The target was the bacterial SOS-response repressor and protease LexA.

Target sequence: MTDLQKQTIVRNIKKFLKEKDMTQSDLANQIGIARSTLSDYMNYRAKPSSGVLEKMAAVFGVTKADIDTTYRNVKVEVVNGELQFVSDKAPTTKNRPRKKREIPVIGKIAAGTPIEAVQDIVDRITPPYQIGNIDEMFGLVVHGESMNKIVPDGHYAVLKKQPDVENGEIAAVIVNGHYATLKKVYKFTDLIVLEPCSHDESFKDQQYSRDNCEDIKIIGKFLYSVSPIIQ

Starting minibinder sequence: SAMFGGAFARIPEGRRAIRSAVDALAAKLARLRREPRPSRRRIEDYINEGRIYLKISKDPRDRREARAMLRELRRMLRAA

Structure prediction before any mutation:
Amino acid sequence: MTDLQKQTIVRNIKKFLKEKDMTQSDLANQIGIARSTLSDYMNYRAKPSSGVLEKMAAVFGVTKADIDTTYRNVKVEVVNGELQFVSDKAPTTKNRPRKKREIPVIGKIAAGTPIEAVQDIVDRITPPYQIGNIDEMFGLVVHGESMNKIVPDGHYAVLKKQPDVENGEIAAVIVNGHYATLKKVYKFTDLIVLEPCSHDESFKDQQYSRDNCEDIKIIGKFLYSVSPIIQ
Amino acid sequence: SAMFGGAFARIPEGRRAIRSAVDALAAKLARLRREPRPSRRRIEDYINEGRIYLKISKDPRDRREARAMLRELRRMLRAA
Repeated sequence: MTDLQKQTIVRNIKKFLKEKDMTQSDLANQIGIARSTLSDYMNYRAKPSSGVLEKMAAVFGVTKADIDTTYRNVKVEVVNGELQFVSDKAPTTKNRPRKKREIPVIGKIAAGTPIEAVQDIVDRITPPYQIGNIDEMFGLVVHGESMNKIVPDGHYAVLKKQPDVENGEIAAVIVNGHYATLKKVYKFTDLIVLEPCSHDESFKDQQYSRDNCEDIKIIGKFLYSVSPIIQ
Repeated sequence: SAMFGGAFARIPEGRRAIRSAVDALAAKLARLRREPRPSRRRIEDYINEGRIYLKISKDPRDRREARAMLRELRRMLRAA
């Protein structure tokens, strides 16, 4: 049992390393363990813990059950109002790779480009919080200091795709075909104001009459910021 | 065209839009005064609106009116 389990784990790790074009050193570095520790796993001297398997699974974009198949077995379902244990050993009609909960982080996006068609994807992240449908979430790289009370320069804004926000909310906004930026948005009867949120008071509001507001497009509501992964 | 900083407040269209916005807030405040139990959220929304008008206007009269309304709204919020 133990030897077979170790063999299955090592076989799957080798498979995923090959699929990702990664070395064992790359894997050890990314999950934060010593290379000698990984060598012990790869030479059947130790079994990775559940926490180590979870880290490996995150790096490979799979589940820990895909690495150690002994985790595949049982889930609980409600059938006819009763709880039942259901074996997960049989594949469903959807034998697709499990999709990780990642969102694209976009470097630059301009008016007229649907978010789904944007080619300037600079990163993909697992959002720490999913708010609503993850397919409606995306990231934007924040450049400059105009929003540094909320999102530091070079950090990511996590947004929900939507065409409008309430007054005082922060949105990704495209103005006059320029690239999208974050601003706090206020819409009044005859006036739209885009307010920066910066420690640098030299950043000024942008103001527009309603007659000229067709150059302003909101593409998403700001939810929270995340730092990029430091390598 | 997009306008930045004080440029909007210096053109006739911008001056009219800001003046109209200040007048609309004054009308909102007049109605709020007549409510026996005004909503804290509505008072806070009007404060935020007045803060924006004070920040963007260059007209001394508009600024005086916005300040006066903000003082009254803040008193109402403390009493609410």

All structures and binding outcomes described here were predicted by computation, and none was measured.

## Candidate 1: Tyr53Leu

Tyr53Leu in the binder brought a large predicted improvement in binding. In helix 3, the tyrosine had rested against the target's Phe188 and Leu191, whereas leucine touched only Phe188. Elsewhere, binder Ala21 reached Phe188 and binder Glu49 hydrogen-bonded to target Asn167, although binder Ile56 left Leu191. The smaller side chain may have let the helices settle more closely around Phe188. This candidate became the running best.

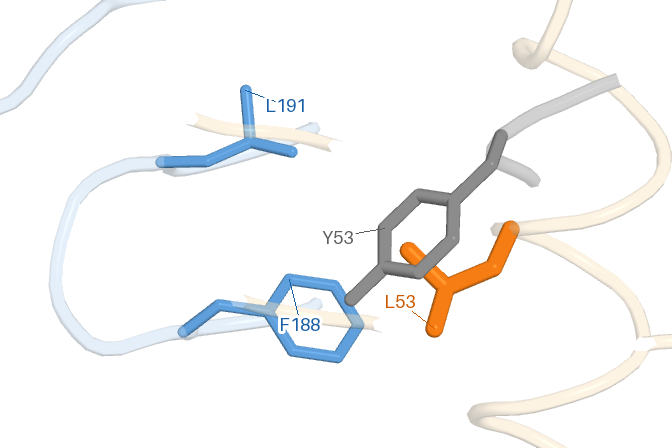
Tyr53Leu, with the old side chain in gray, the new one in orange, and target Phe188 and Leu191 in blue. These views use one predicted model apiece and draw its polar contacts as dashes; the text goes by what most predictions agree on, which may be fewer bonds.

## Candidate 2: Arg51Lys

Grafting Arg51Lys onto the running best loosened its modelled grip on LexA. The helix 3 arginine, despite lying near the like charge of target Lys184, had formed a hydrogen bond with target Tyr186 and a salt bridge with Glu195. Lysine kept the charge but made no lasting contact, suggesting that arginine's reach and broad guanidinium group mattered. Arg51 was retained.

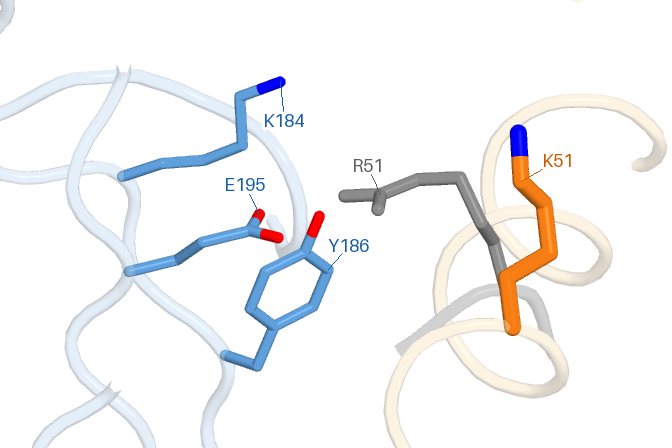
Arg51Lys beside target Lys184, Tyr186 and Glu195.

## Candidate 3: Ile52Phe

Following Ile52Phe, the binder was predicted to bind far more weakly. From helix 3, isoleucine had nestled among the target's Tyr186, Phe188, Val193 and Glu195. With phenylalanine the binder could not be placed reliably, so its contacts were uncertain, but the rigid ring was plausibly too bulky for this site. The mutation was discarded.

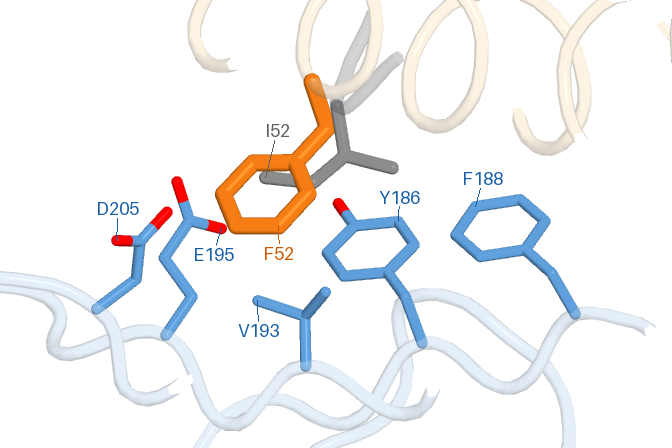
Ile52Phe among target Tyr186, Phe188, Val193, Glu195 and Asp205.

## Candidate 4: Ala80Ser

With Ala80Ser, recognition of the target was expected to continue essentially unaltered. Neither residue, at the binder's C-terminus, kept in contact with LexA, so the added hydroxyl had no evident partner there. The running best stayed as it was.

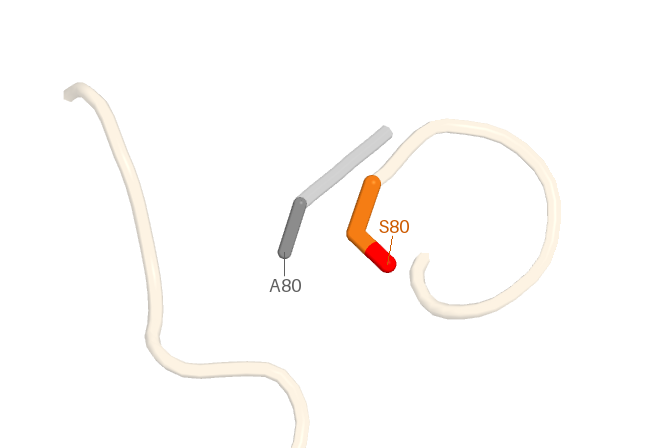
Ala80Ser, with no target residue near enough to be drawn.

## Candidate 5: Ala24Glu

Upon Ala24Glu, the complex was predicted to form more readily. Alanine in helix 2 had made no persistent contact, but glutamate lay against target Phe188 and hydrogen-bonded to Thr189, including its backbone. Binder Ala17 moved from target Asp190 to Leu191, which binder Ala21 also reached, and binder Ser20 settled against Asp190. The carboxylate probably helped fasten the helix to this target loop. The mutation was carried forward alongside Leu53.

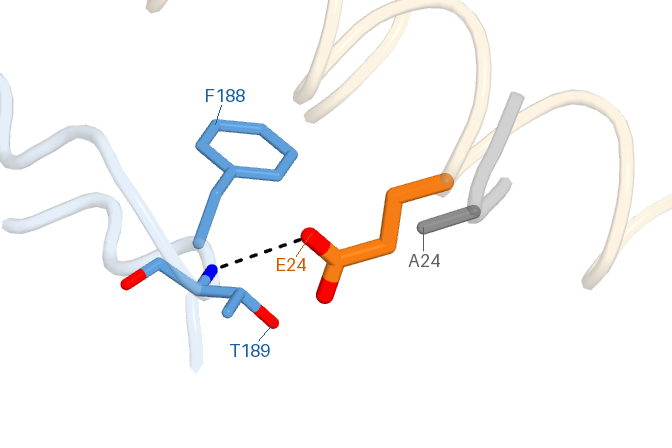
Ala24Glu beside target Phe188 and Thr189.

## Candidate 6: Ile56Gln

Ile56Gln impaired predicted binding. The helix 3 isoleucine had leaned on target Gln207, while glutamine hydrogen-bonded to that residue and Asp205 and touched Val193. However, the binder shifted. Although its Ala17 regained target Asp190, its Ala2, Met3 and Phe4 lost their hold on the target strand from Gln206 to Tyr208. The new hydrogen bonds apparently did not repay that disruption, and Ile56 was kept.

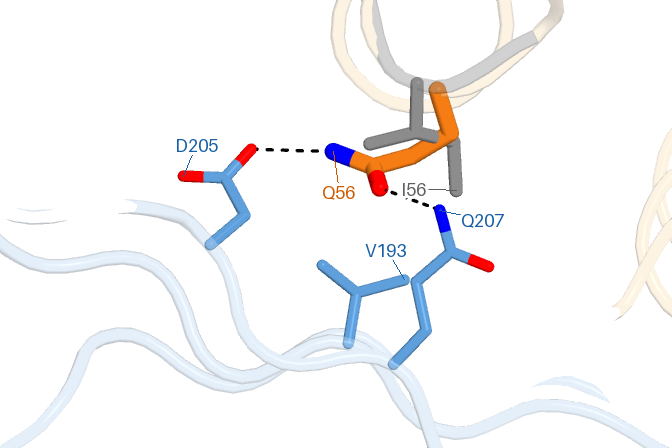
Ile56Gln near target Val193, Asp205 and Gln207, with the old binder laid onto the new pose.

## Candidate 7: Met3Glu

Introducing Met3Glu into the running best left its computed grip about the same. In the binder's N-terminal loop, both residues made a backbone-to-backbone hydrogen bond with target Gln207. A contact made through the main chain would explain why even a new charge was tolerated. The mutation was not adopted.

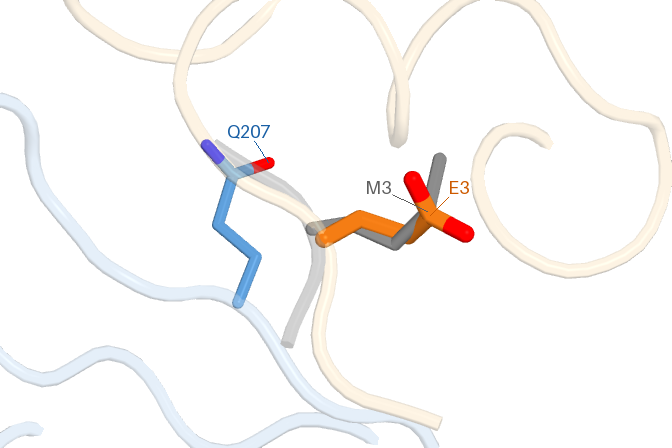
Met3Glu beside target Gln207.

## Candidate 8: Ser20Lys

After Ser20Lys, the binder was expected to bind about as strongly as before. In helix 2, lysine replaced serine's hydrogen bond to target Asp190 with a salt bridge and also touched Thr189. Meanwhile, binder Ala17 and Ala21 left target Leu191, and binder Glu24 transferred its packing from target Phe188 to Thr189. Gains and losses may have cancelled, and Ser20 remained.

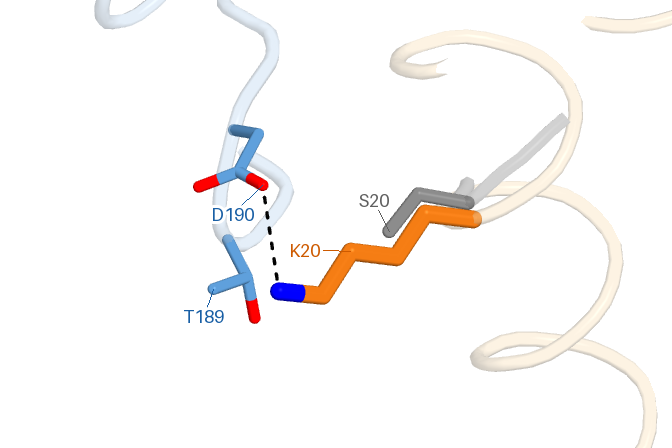
Ser20Lys beside target Thr189 and Asp190.

## Candidate 9: Asn48Leu

With Asn48Leu, predicted recognition was little changed. The helix 3 asparagine had only grazed target Tyr186, and leucine merely brushed Asn167, Gly168 and Tyr186. The position seemed too peripheral for a hydrophobic side chain to bury useful surface. The running best kept Asn48.

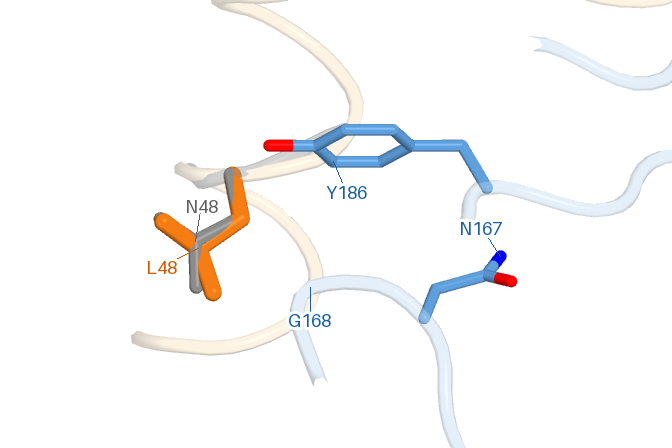
Asn48Leu near target Asn167, Gly168 and Tyr186.

## Candidate 10: Glu24Leu

Upon Glu24Leu, the modelled complex formed less readily. Leucine preserved the contact with target Phe188, but its side chain could not hydrogen-bond to Thr189. Along helix 2, binder Ala17 returned from target Leu191 to Asp190, while binder Ala21 and Ser20 lost their packing against Leu191 and Asp190, respectively. Nonpolar contact alone appeared to be a poor substitute for the carboxylate, so Glu24 stayed.

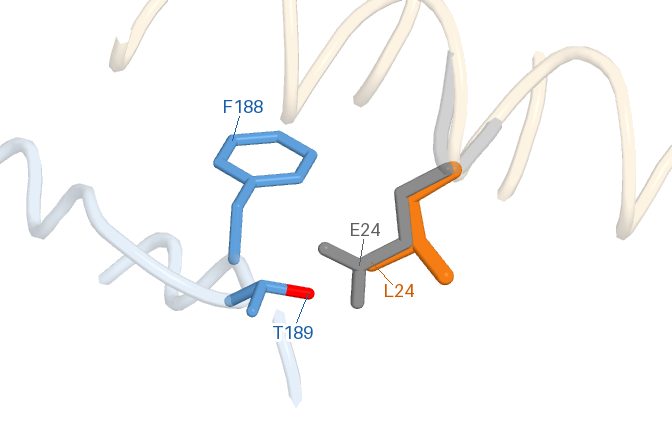
Glu24Leu beside target Phe188 and Thr189.

## Candidate 11: Ser1Ala

Ser1Ala was a probable wash for predicted binding. The N-terminal serine had skimmed target Asn212, whereas alanine's backbone hydrogen-bonded to Asn212 and Glu214. Binder Asp45 also came near the like charge of target Glu166. That repulsion may have offset the gain, or bonds at a mobile chain end may have been worth little. The mutation was set aside.

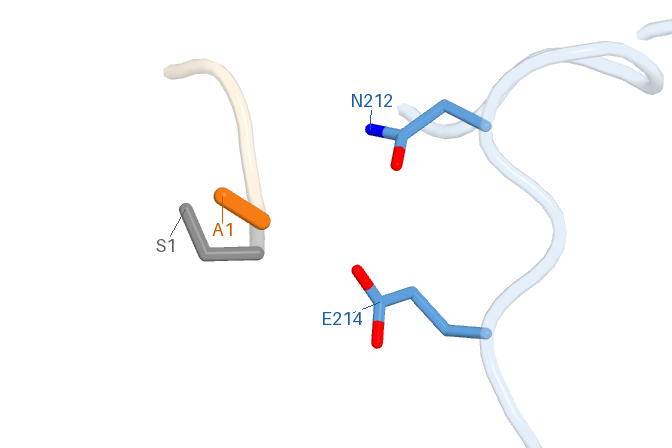
Ser1Ala near target Asn212 and Glu214.

## Candidate 12: Glu24Lys

Placing Glu24Lys in the running best loosened its predicted hold. Lysine touched and hydrogen-bonded to target Thr189, but lost the bond to its backbone and the contact with Phe188. Binder Ser20 parted from target Asp190 and binder Ala21 from target Leu191, although binder Ala17 gained Asp190. Like alanine and leucine, lysine has no side-chain hydrogen-bond acceptor, which may explain why glutamate surpassed them all. Glu24 was again retained.

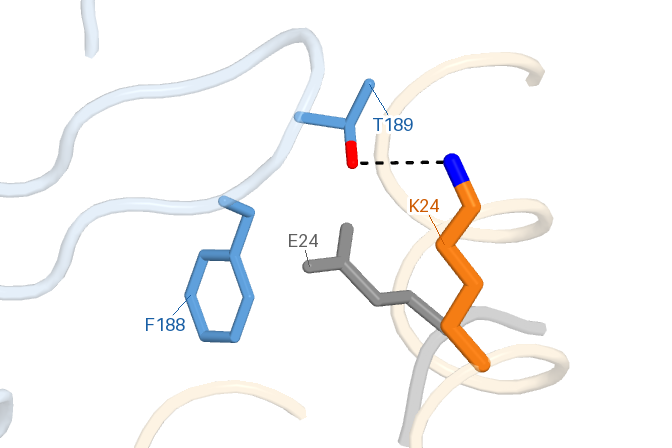
Glu24Lys beside target Phe188 and Thr189.

## Candidate 13: Ile52Leu

Following Ile52Leu, computed binding was about as strong as before. Leucine still met target Tyr186 and Val193 but no longer Phe188 or Glu195, and binder Glu49 picked up contact with Tyr186. Taken with the phenylalanine result, this suggested that the site tolerated different aliphatic branching better than aromatic bulk. Ile52 stayed in the running best.

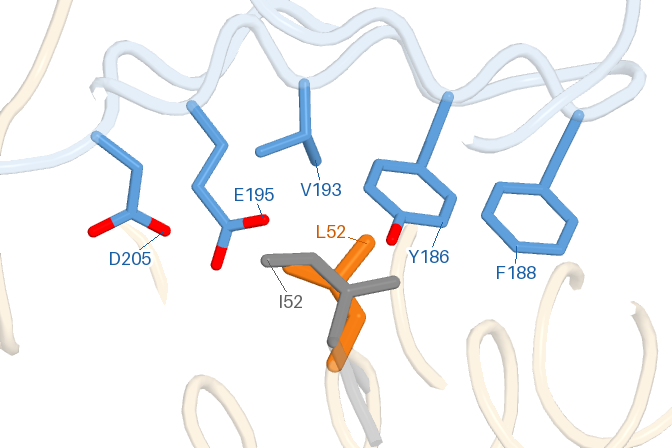
Ile52Leu among target Tyr186, Phe188, Val193, Glu195 and Asp205.

## Candidate 14: Gly5Ser

With Gly5Ser, recognition was predicted to continue much as before. Glycine in the N-terminal loop had made a backbone hydrogen bond to target Gln207, whereas serine only brushed Asp205 and Gln207. Binder Met3 also lost its bond to Gln207 and binder Ala2 left target Tyr208, while binder Ile56 gained target Val193. The contacts did not readily explain why these losses cost so little. Gly5 was kept.

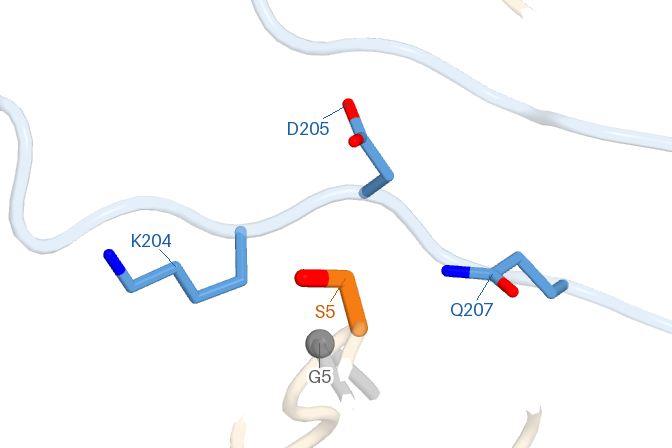
Gly5Ser near target Lys204, Asp205 and Gln207.

## Candidate 15: Phe4Tyr

Upon Phe4Tyr, the complex was expected to form about as readily. From the N-terminal loop, either ring lay against target Lys204 and Gln206, and tyrosine added a hydrogen bond to Gln206. That bond may simply have replaced one with water. The mutation was not carried forward.

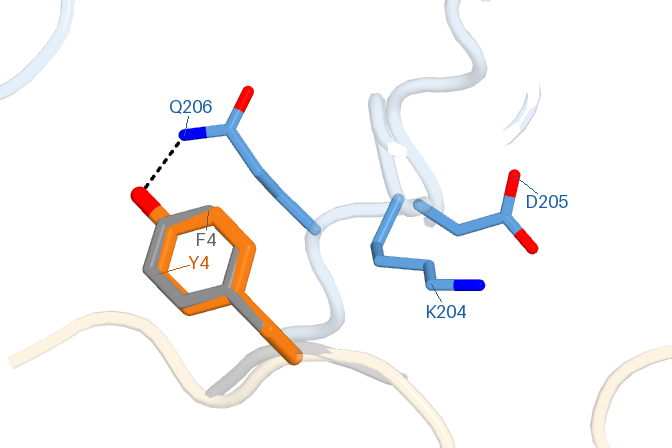
Phe4Tyr beside target Lys204, Asp205 and Gln206.

## The resulting design

The best design overall was candidate 5, carrying Ala24Glu+Tyr53Leu. It ranked far above the starting binder, and its interface was predicted with confidence.

Final sequence: SAMFGGAFARIPEGRRAIRSAVDELAAKLARLRREPRPSRRRIEDYINEGRILLKISKDPRDRREARAMLRELRRMLRAA

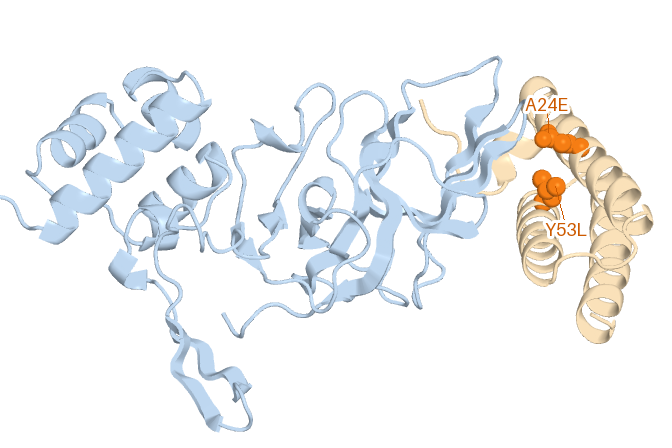
The whole final complex, with LexA in pale blue, the binder in pale orange, and the side chains from Ala24Glu+Tyr53Leu as orange spheres.

## What the predictions favored

Against the LexA strands bearing Tyr186, Phe188 and Val193, the predictions favored medium-sized aliphatic side chains on binder helix 3: isoleucine or leucine at position 52 and leucine at 53. Beside them, they preferred isoleucine at 56, against target Gln207, and arginine at 51, bridging target Tyr186 and Glu195. On helix 2 they favored glutamate at 24, apparently as a hydrogen-bond acceptor for the backbone of target Thr189.

Other binder residues shared the modelled interface but were never varied. Among them, Phe8 lay against target Leu191 and the stretch from Gln207 to Ser209, Glu13 hydrogen-bonded to target Ser209, and Lys55 paired with target Glu195. The mutations tried in the binder's N-terminal loop and at positions 20, 48 and 80 made little difference, even when they added polar contacts.

The predictions argued most strongly against aromatic rings at binder positions 52 and 53. They also disfavored lysine at 51, leucine or lysine at 24, and glutamine at 56, whose new hydrogen bonds came with a shifted pose and lost contacts along the target strand.